# Designing a nanobody against a KOW domain-containing protein

The target is a KOW domain-containing protein from Eubacteriales.

Target sequence: MCSHVSDLVISLAGRDRDEVMLVVREEENFLWLANGKLRRAEKPKRKKRRHTTFVAHCDERTREKLLTTGRLTNSDIRKALSIWAGENQNTDQERESEHG

Starting nanobody: QVQLVESGGGLVQAGGSLRLSCAASRYTSSLLESAWFRRAPGKEREFVAAINRGGSRTYYADSVKGRFTISRDHAKNTVSLQMNSLRPEDTAVYYCAILLRRTVGGDIIYRSYWGQGTRVTVSA

Predicted complex (target, then binder):
């Protein structure tokens, strides 16, 4: 699967290996990654696509903002990661408990 | 500390099926997602499928859609990959991975952990 701008990916190499990050810009053979903390939006890390792998799509609001404006703040990126994490934890447990 | 153990790999004829399984040594409330990846000889690692902790969302690589199904068994703390209609190009080492929330130096990070892999060979 090919990763695109707004996707969440795992870094497979380097200092940030195994970390989940957001793709803020893409090129043919490279992705630019940020996490809104050490890998800030204003200085994303350029990585070869083969040193990344797809994890998930981010929430639609963040995706739309990035695609239409071309920019996310560090807070936007941290929020996108937090939304993805929260959707994987809280929503599934609450809904299963209420309906099961 | 978390260990992942894959099983279910082997040799199968084209058109056949295999079911891969991945067991985590412990369950954790920080688990976010489980996934399968593969690496064919001489090729780069590629995404195959992912499922969130609760099972409500799944993702598939285009090359496996309609043939592979990822699922979770909460009682056994396992994730599985049912592989149907196998083709020679599905030949690879298949890796299980999990994504966890971690706190490092006061910062929240999201990190992957990987199994050792299980070999799948699909003969023509």
């Amino acid at each position: 699967m090919c990763s695109h701008v707004s996707d969440l990916v795992i870094s497979l190499a380097g200092r940030d290996r195994d970390e989940v990050m957001l793709v803020v810009r893409e090129e043919e053979n490279f992705l630019w990654l940020a996490n809104g903390k050490l890998r800030r939006a204003e200085k994303p890390k350029r990585k070869k696509r083969r040193h990344t792998t797809f994890v998930a799509h981010c929430d639609e609001r963040t995706r739309e903002k990035l695609l239409t404006t071309g920019r996310l703040t560090n807070s936007d990126i941290r929020k996108a990661l937090s939304i993805w994490a929260g959707e994987n934890q809280n929503t599934d447990q609450e809904r299963e408990s209420e309906h099961g | 500390q978390v260990q992942l153990v894959e099983s279910g790999g082997g040799l199968v004829q084209a058109g056949g099926s295999l079911r891969l399984s991945c067991a985590a040594s412990r369950y954790t409330s920080s688990l976010l997602e489980s996934a399968w990846f593969r690496r064919a000889p001489g090729k780069e690692r590629e995404f195959v499928a992912a499922i969130n902790r609760g099972g409500s969302r799944t993702y598939y690589a285009d090359s496996v859609k309609g043939r592979f199904t990822i699922s979770r068994d909460h009682a056994k703390n396992t994730v599985s990959l049912q592989m149907n209609s196998l083709r020679p190009e599905d030949t690879a080492v298949y890796y299980c991975a999990i994504l966890l929330r971690r706190t490092v130096g006061g910062d929240i990070i999201y990190r992957s952990y990987w199994g050792q892999g299980t070999r799948v060979t699909v003969s023509a």

All structures and binding outcomes here are predicted, not measured.

## Round 1: Ser112Ala

Binder Ser112, in CDR3, touches target Ile10 and hydrogen-bonds to target Asp18 through both side chain and backbone. What does Ser112Ala do?

Result: The design ranks higher and becomes the reference, the base for further changes. Alanine keeps the Ile10 contact and backbone bond, and binder Trp114 now meets Ile10 too. The hydroxyl seems dispensable beside this nonpolar residue.

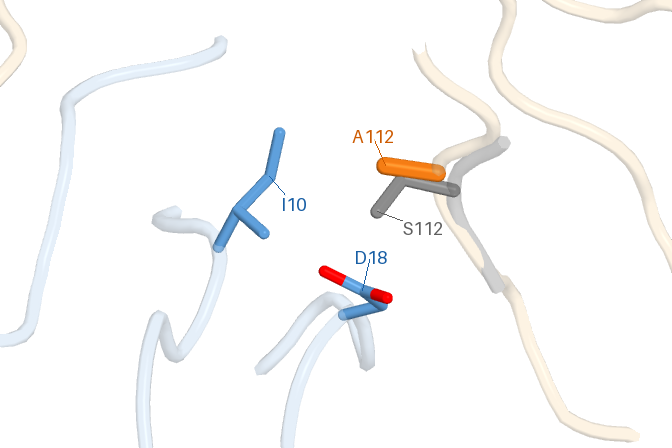
Ser112Ala, with the old side chain gray, the new one orange, and target Ile10 and Asp18 blue. Throughout, dashed lines are the polar contacts of just the one model drawn; only those that persist from model to model count as bonds in the text.

## Round 2: Glu33Gln + Ile108Asp

Binder Glu33, in CDR1, grazes target Val55 and Trp84, while CDR3's Ile108 brushes target Lys37. How does Glu33Gln + Ile108Asp fare?

Result: The pair is computed to be favorable and joins the reference. Gln33 hydrogen-bonds to target Asn88, and the Asp108 backbone to Lys37. Either change could be responsible.

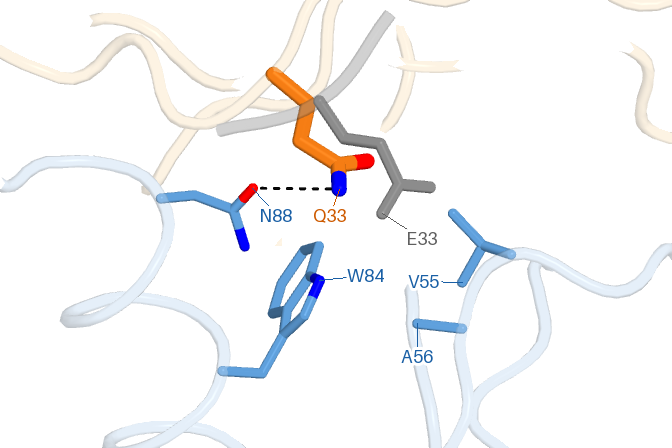
Glu33Gln with target Val55, Trp84 and Asn88.

## Round 3: Gln33Asp + Arg53Met

Binder Gln33 hydrogen-bonds to target Asn88, and CDR2's Arg53 to the backbone of target Asn88 and Gln89. What follows from Gln33Asp + Arg53Met?

Result: The design ranks far lower. The nanobody shifts, placing Asp33 against target Ala85 and Met53 against target Gly86 and Asn88. Binder Leu32 loses target Trp84 and Ala85, a plausible cost that this round cannot assign to either change.

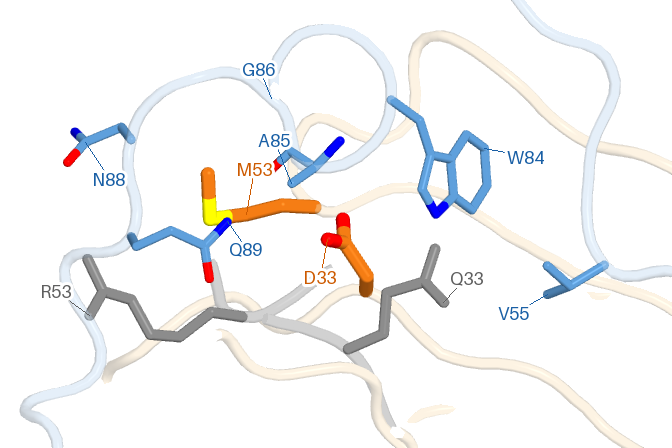
Gln33Asp + Arg53Met with target Ala85, Gly86, Asn88 and Gln89.

## Round 4: Leu99Gly + Ile109Asp

In CDR3, Leu99 rests against target Ile10 and Trp84, and Ile109 against target Glu19. How does Leu99Gly + Ile109Asp compare?

Result: It is computed to be strongly unfavorable. Gly99 holds no lasting contact, and Asp109 only skims target Lys37. Losing leucine's hydrophobic bulk may hurt, as may putting an acid near Glu19.

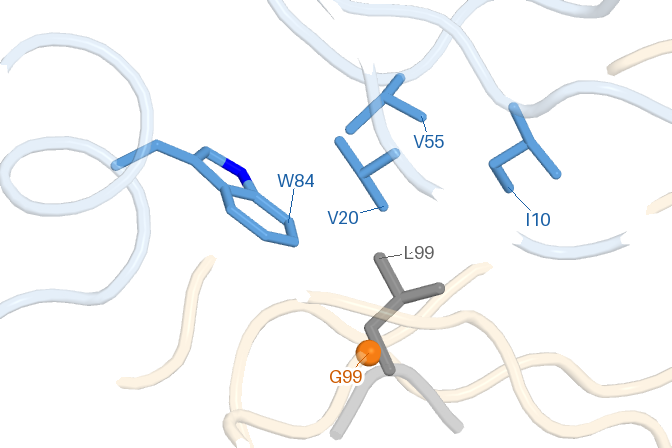
Leu99Gly with target Ile10, Val20, Val55 and Trp84.

## Round 5: Leu32Trp

Binder Leu32, in CDR1, lies on a target helix at Trp84, Ala85 and Gln89. What happens with Leu32Trp?

Result: The variant ranks far below the reference. The binder moves, Trp32 finds no stable partner, and binder Gln33 loses target Asn88. The indole ring is probably too bulky for this site.

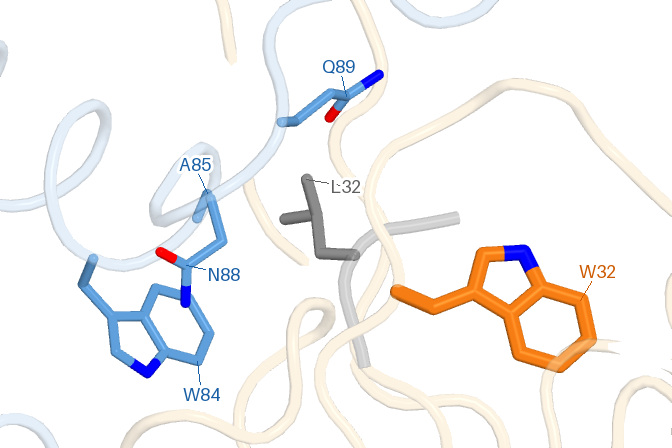
Leu32Trp with target Trp84, Ala85, Asn88 and Gln89.

## Round 6: Asp107Tyr

Binder Asp107, in CDR3, sits against target Lys37. Does Asp107Tyr make a difference?

Result: The ranking is about the same, so aspartate stays. Tyrosine also leans on Lys37, suggesting that this contact does not require a negative charge.

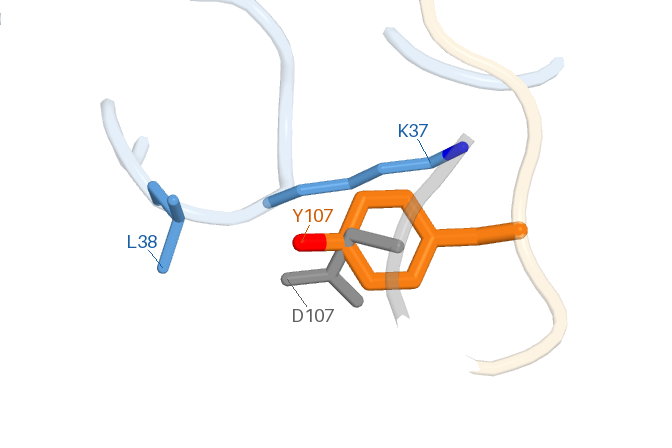
Asp107Tyr with target Lys37 and Leu38.

## Round 7: Asp107Glu

Asp107Glu lengthens the binder's acidic side chain touching target Lys37. What is the effect?

Result: The change is computed to be about neutral and is not kept. Glutamate retains the contact, and its extra reach apparently adds little.

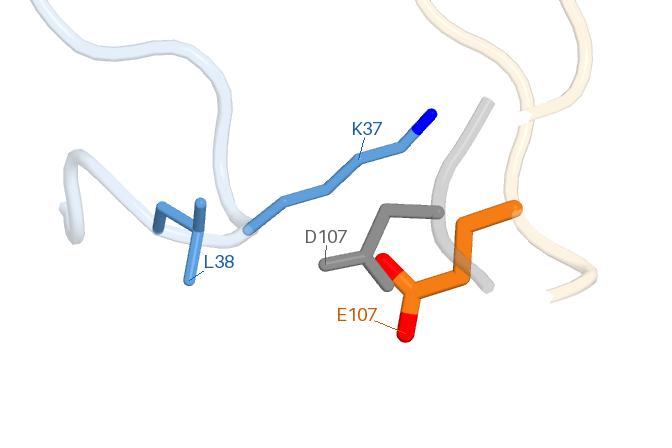
Asp107Glu with target Lys37 and Leu38.

## Round 8: Leu32Ile

Leu32Ile moves the branch point of the binder side chain touching target Trp84, Ala85 and Gln89. How does it rank?

Result: It ranks higher and becomes the reference. Isoleucine keeps those partners and adds target Asn88, while the backbones of binder Ser30 and Leu31 gain hydrogen bonds to Gln89. Its shape probably seats CDR1 better on the helix. Elsewhere, binder Asp107 gains a salt bridge to target Lys37, though binder Arg101 and Asp108 lose hydrogen bonds.

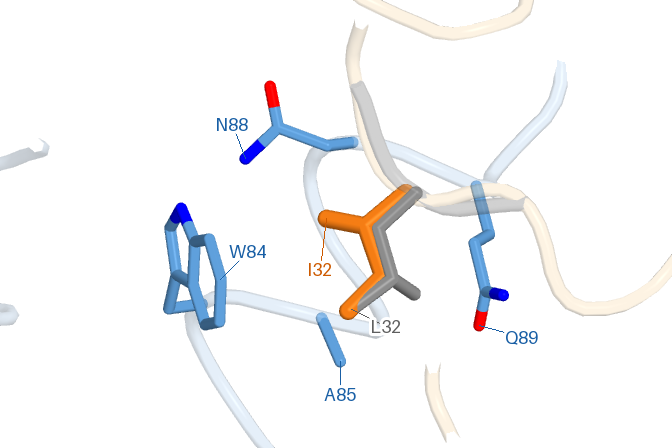
Leu32Ile with target Trp84, Ala85, Asn88 and Gln89.

## Round 9: Gly54Ser

Binder Gly54, in CDR2, makes only glancing contact with target Asn88. What does Gly54Ser bring?

Result: The design ranks about level, and glycine remains. Serine merely brushes target Asn90, so the position appears peripheral.

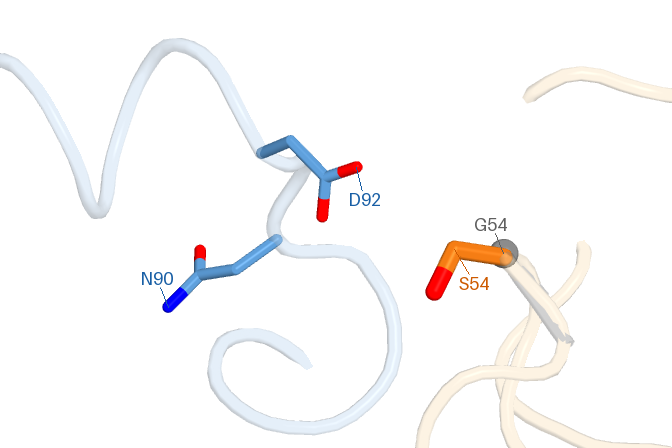
Gly54Ser with target Asn90 and Asp92.

## Round 10: Arg111Thr

Binder Arg111, in CDR3, hydrogen-bonds to the backbone of target Arg17. How does Arg111Thr fare?

Result: It is computed to be roughly neutral, and the reference stands. Threonine settles against target Asp18, and binder Arg101 regains a bond to target Gln89. The Arg17 bond seems replaceable.

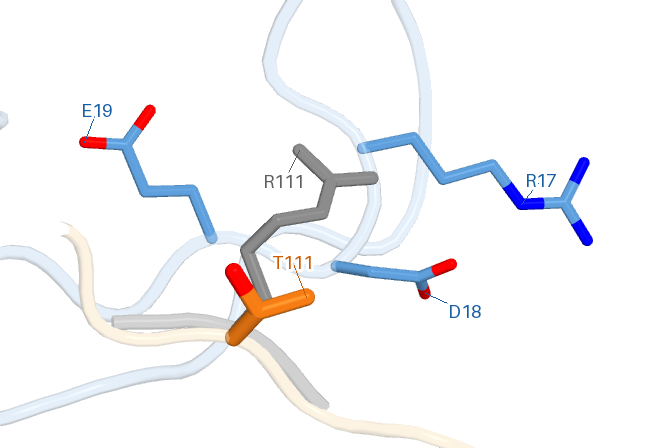
Arg111Thr with target Arg17, Asp18 and Glu19.

## Round 11: Leu99Gly + Arg101Asn

Binder Leu99 contacts target Ile10, Val55 and Trp84, while binder Arg101 skims the target helix around Ala85. What does Leu99Gly + Arg101Asn do?

Result: The pair ranks far lower. Neither new residue keeps a consistent contact. As in round 4, glycine probably leaves a hydrophobic patch unfilled, although neither round tests it alone.

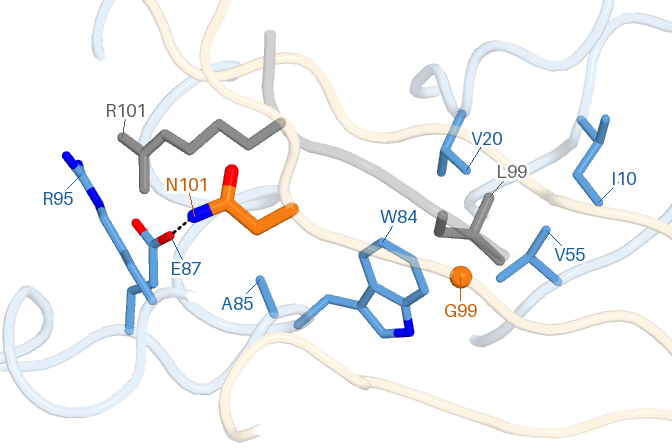
Leu99Gly + Arg101Asn with target Ile10, Val55, Trp84 and Ala85.

## Round 12: Ser30Asn + Arg111Leu

Binder Ser30 bonds through its backbone to target Gln89, and binder Arg111 reaches the backbone of target Arg17. Where does Ser30Asn + Arg111Leu rank?

Result: It ranks alongside the reference, and neither change is kept. Asn30 preserves the backbone bond, which needs no particular side chain, and Leu111 touches target Glu19. Both positions appear tolerant.

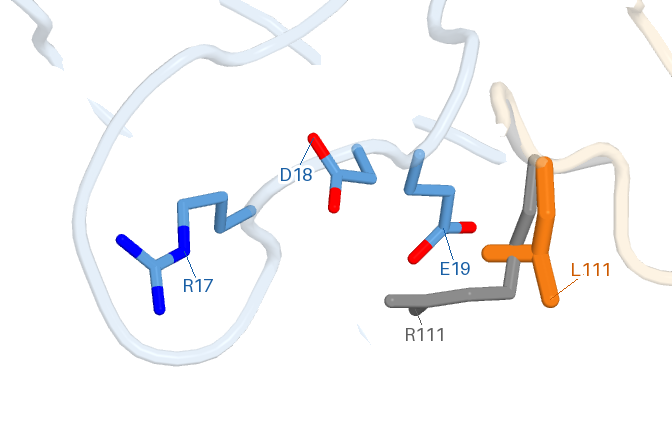
Arg111Leu with target Arg17, Asp18 and Glu19.

## Round 13: Arg53Ser

Binder Arg53 shares a backbone hydrogen bond with target Asn88, lies along target Gln89 and bonds to that residue's backbone. What comes of Arg53Ser?

Result: The ranking hardly moves, so arginine stays. Serine keeps the backbone pairing and bonds its hydroxyl to the Asn88 backbone, perhaps offsetting the lost Gln89 contacts.

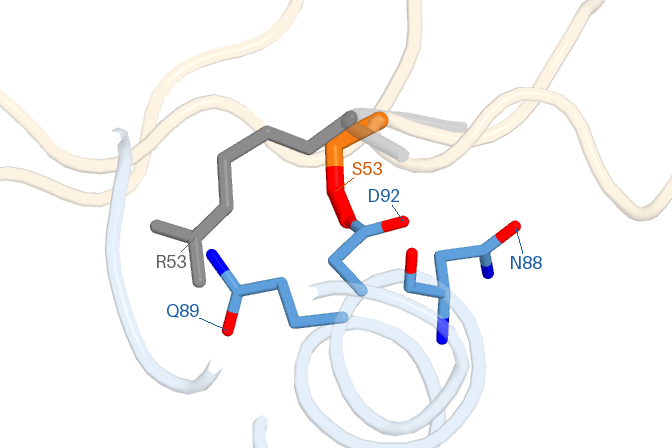
Arg53Ser with target Asn88, Gln89 and Asp92.

## Round 14: Ser30Thr

The backbone of binder Ser30, in CDR1, hydrogen-bonds to target Gln89. How does Ser30Thr compare?

Result: The change is computed to be about neutral and is set aside. Threonine loses the bond but rests against Gln89, apparently an even trade.

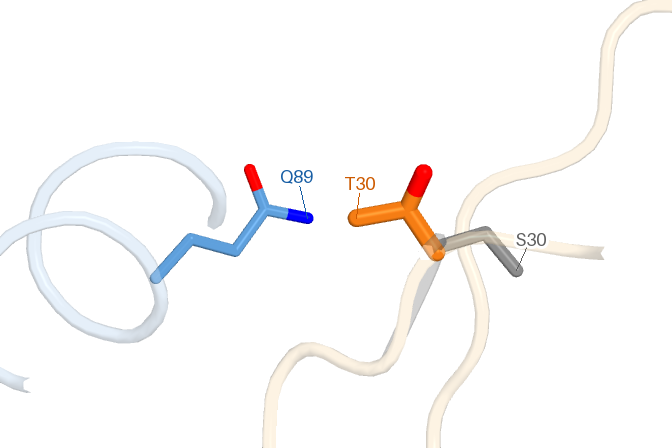
Ser30Thr with target Gln89.

## Round 15: Gln33Asp

In the current reference, binder Gln33 lies against target Trp84. What does Gln33Asp do alone?

Result: It is computed to be strongly unfavorable. Aspartate hydrogen-bonds to Trp84 and touches target Ala85, but the nanobody shifts. Binder Ile32 loses Trp84, and binder Ser30 and Leu31 lose their bonds to target Gln89. A short, charged side chain probably suits this largely nonpolar surface poorly, which could also explain round 3.

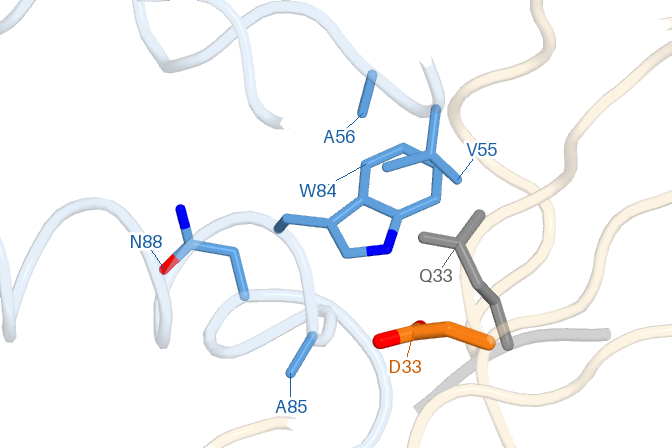
Gln33Asp with target Val55, Trp84, Ala85 and Asn88.

## Round 16: Arg53His

Binder Arg53 engages target Asn88 with its backbone and target Gln89 with its side chain. What is the effect of Arg53His?

Result: The design ranks about the same and is not adopted. Histidine retains only the backbone bond to Asn88, suggesting that arginine's side-chain contacts contribute little.

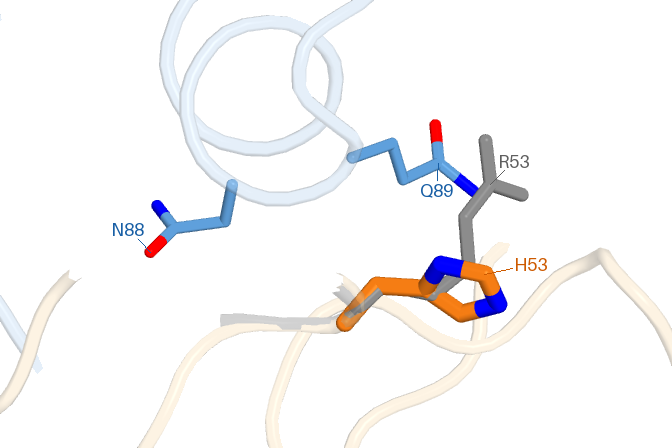
Arg53His with target Asn88 and Gln89.

## Round 17: Ile32Glu

Binder Ile32 nestles against target Trp84, Ala85, Asn88 and Gln89. How does Ile32Glu fare?

Result: It ranks far lower. Glutamate makes no persistent contact, and the binder's neighboring backbone bonds to Gln89 and Asn88 disappear. A carboxylate is costly to bury, and likely cannot anchor the loop as isoleucine does.

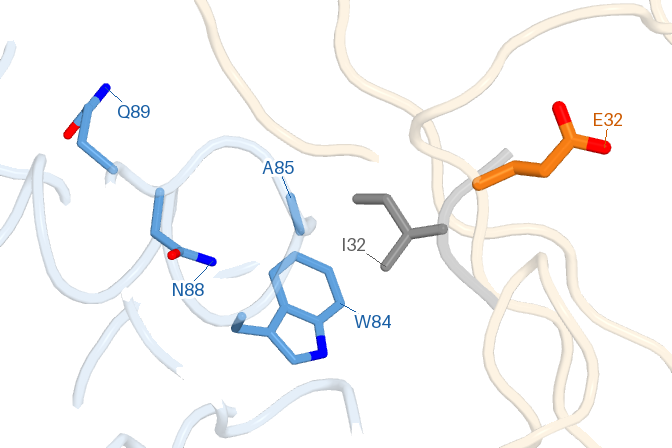
Ile32Glu with target Trp84, Ala85, Asn88 and Gln89.

## The final design and what the target wants

The best design comes from round 8 and carries Leu32Ile + Glu33Gln + Ile108Asp + Ser112Ala. It ranks far higher than the start, and its interface is predicted with confidence.

Final nanobody: QVQLVESGGGLVQAGGSLRLSCAASRYTSSLIQSAWFRRAPGKEREFVAAINRGGSRTYYADSVKGRFTISRDHAKNTVSLQMNSLRPEDTAVYYCAILLRRTVGGDDIYRAYWGQGTRVTVSA

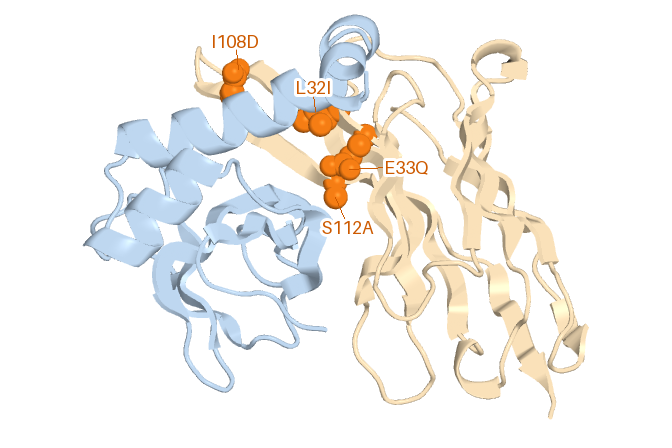
The final complex, with the target pale blue, the binder pale orange and the side chains that differ from the start as orange spheres.

The predictions favor a medium-sized aliphatic side chain at binder position 32, against target Trp84 and Ala85, with isoleucine ahead of leucine. Beside it, they favor neutral glutamine at 33 over aspartate. In CDR3, they favor alanine over serine at 112, next to target Ile10. Paired changes also support keeping Leu99 on the target's hydrophobic patch of Ile10, Val55 and Trp84.

Backbone hydrogen bonds surround these contacts in the model, linking binder residues 30 and 31 to target Gln89, 53 to Asn88, 110 to Val20 and 112 to Asp18. Binder Tyr110 also covers target Leu81, Trp84 and Ala85, although no round tests it. Binder positions 30, 53, 54, 107 and 111 accept some substitutions without clear gain.

The predictions disfavor tryptophan or glutamate at binder position 32, aspartate at 33, and both combinations that reduce Leu99 to glycine. Around target Trp84, they favor uncharged side chains that fill the space without crowding it.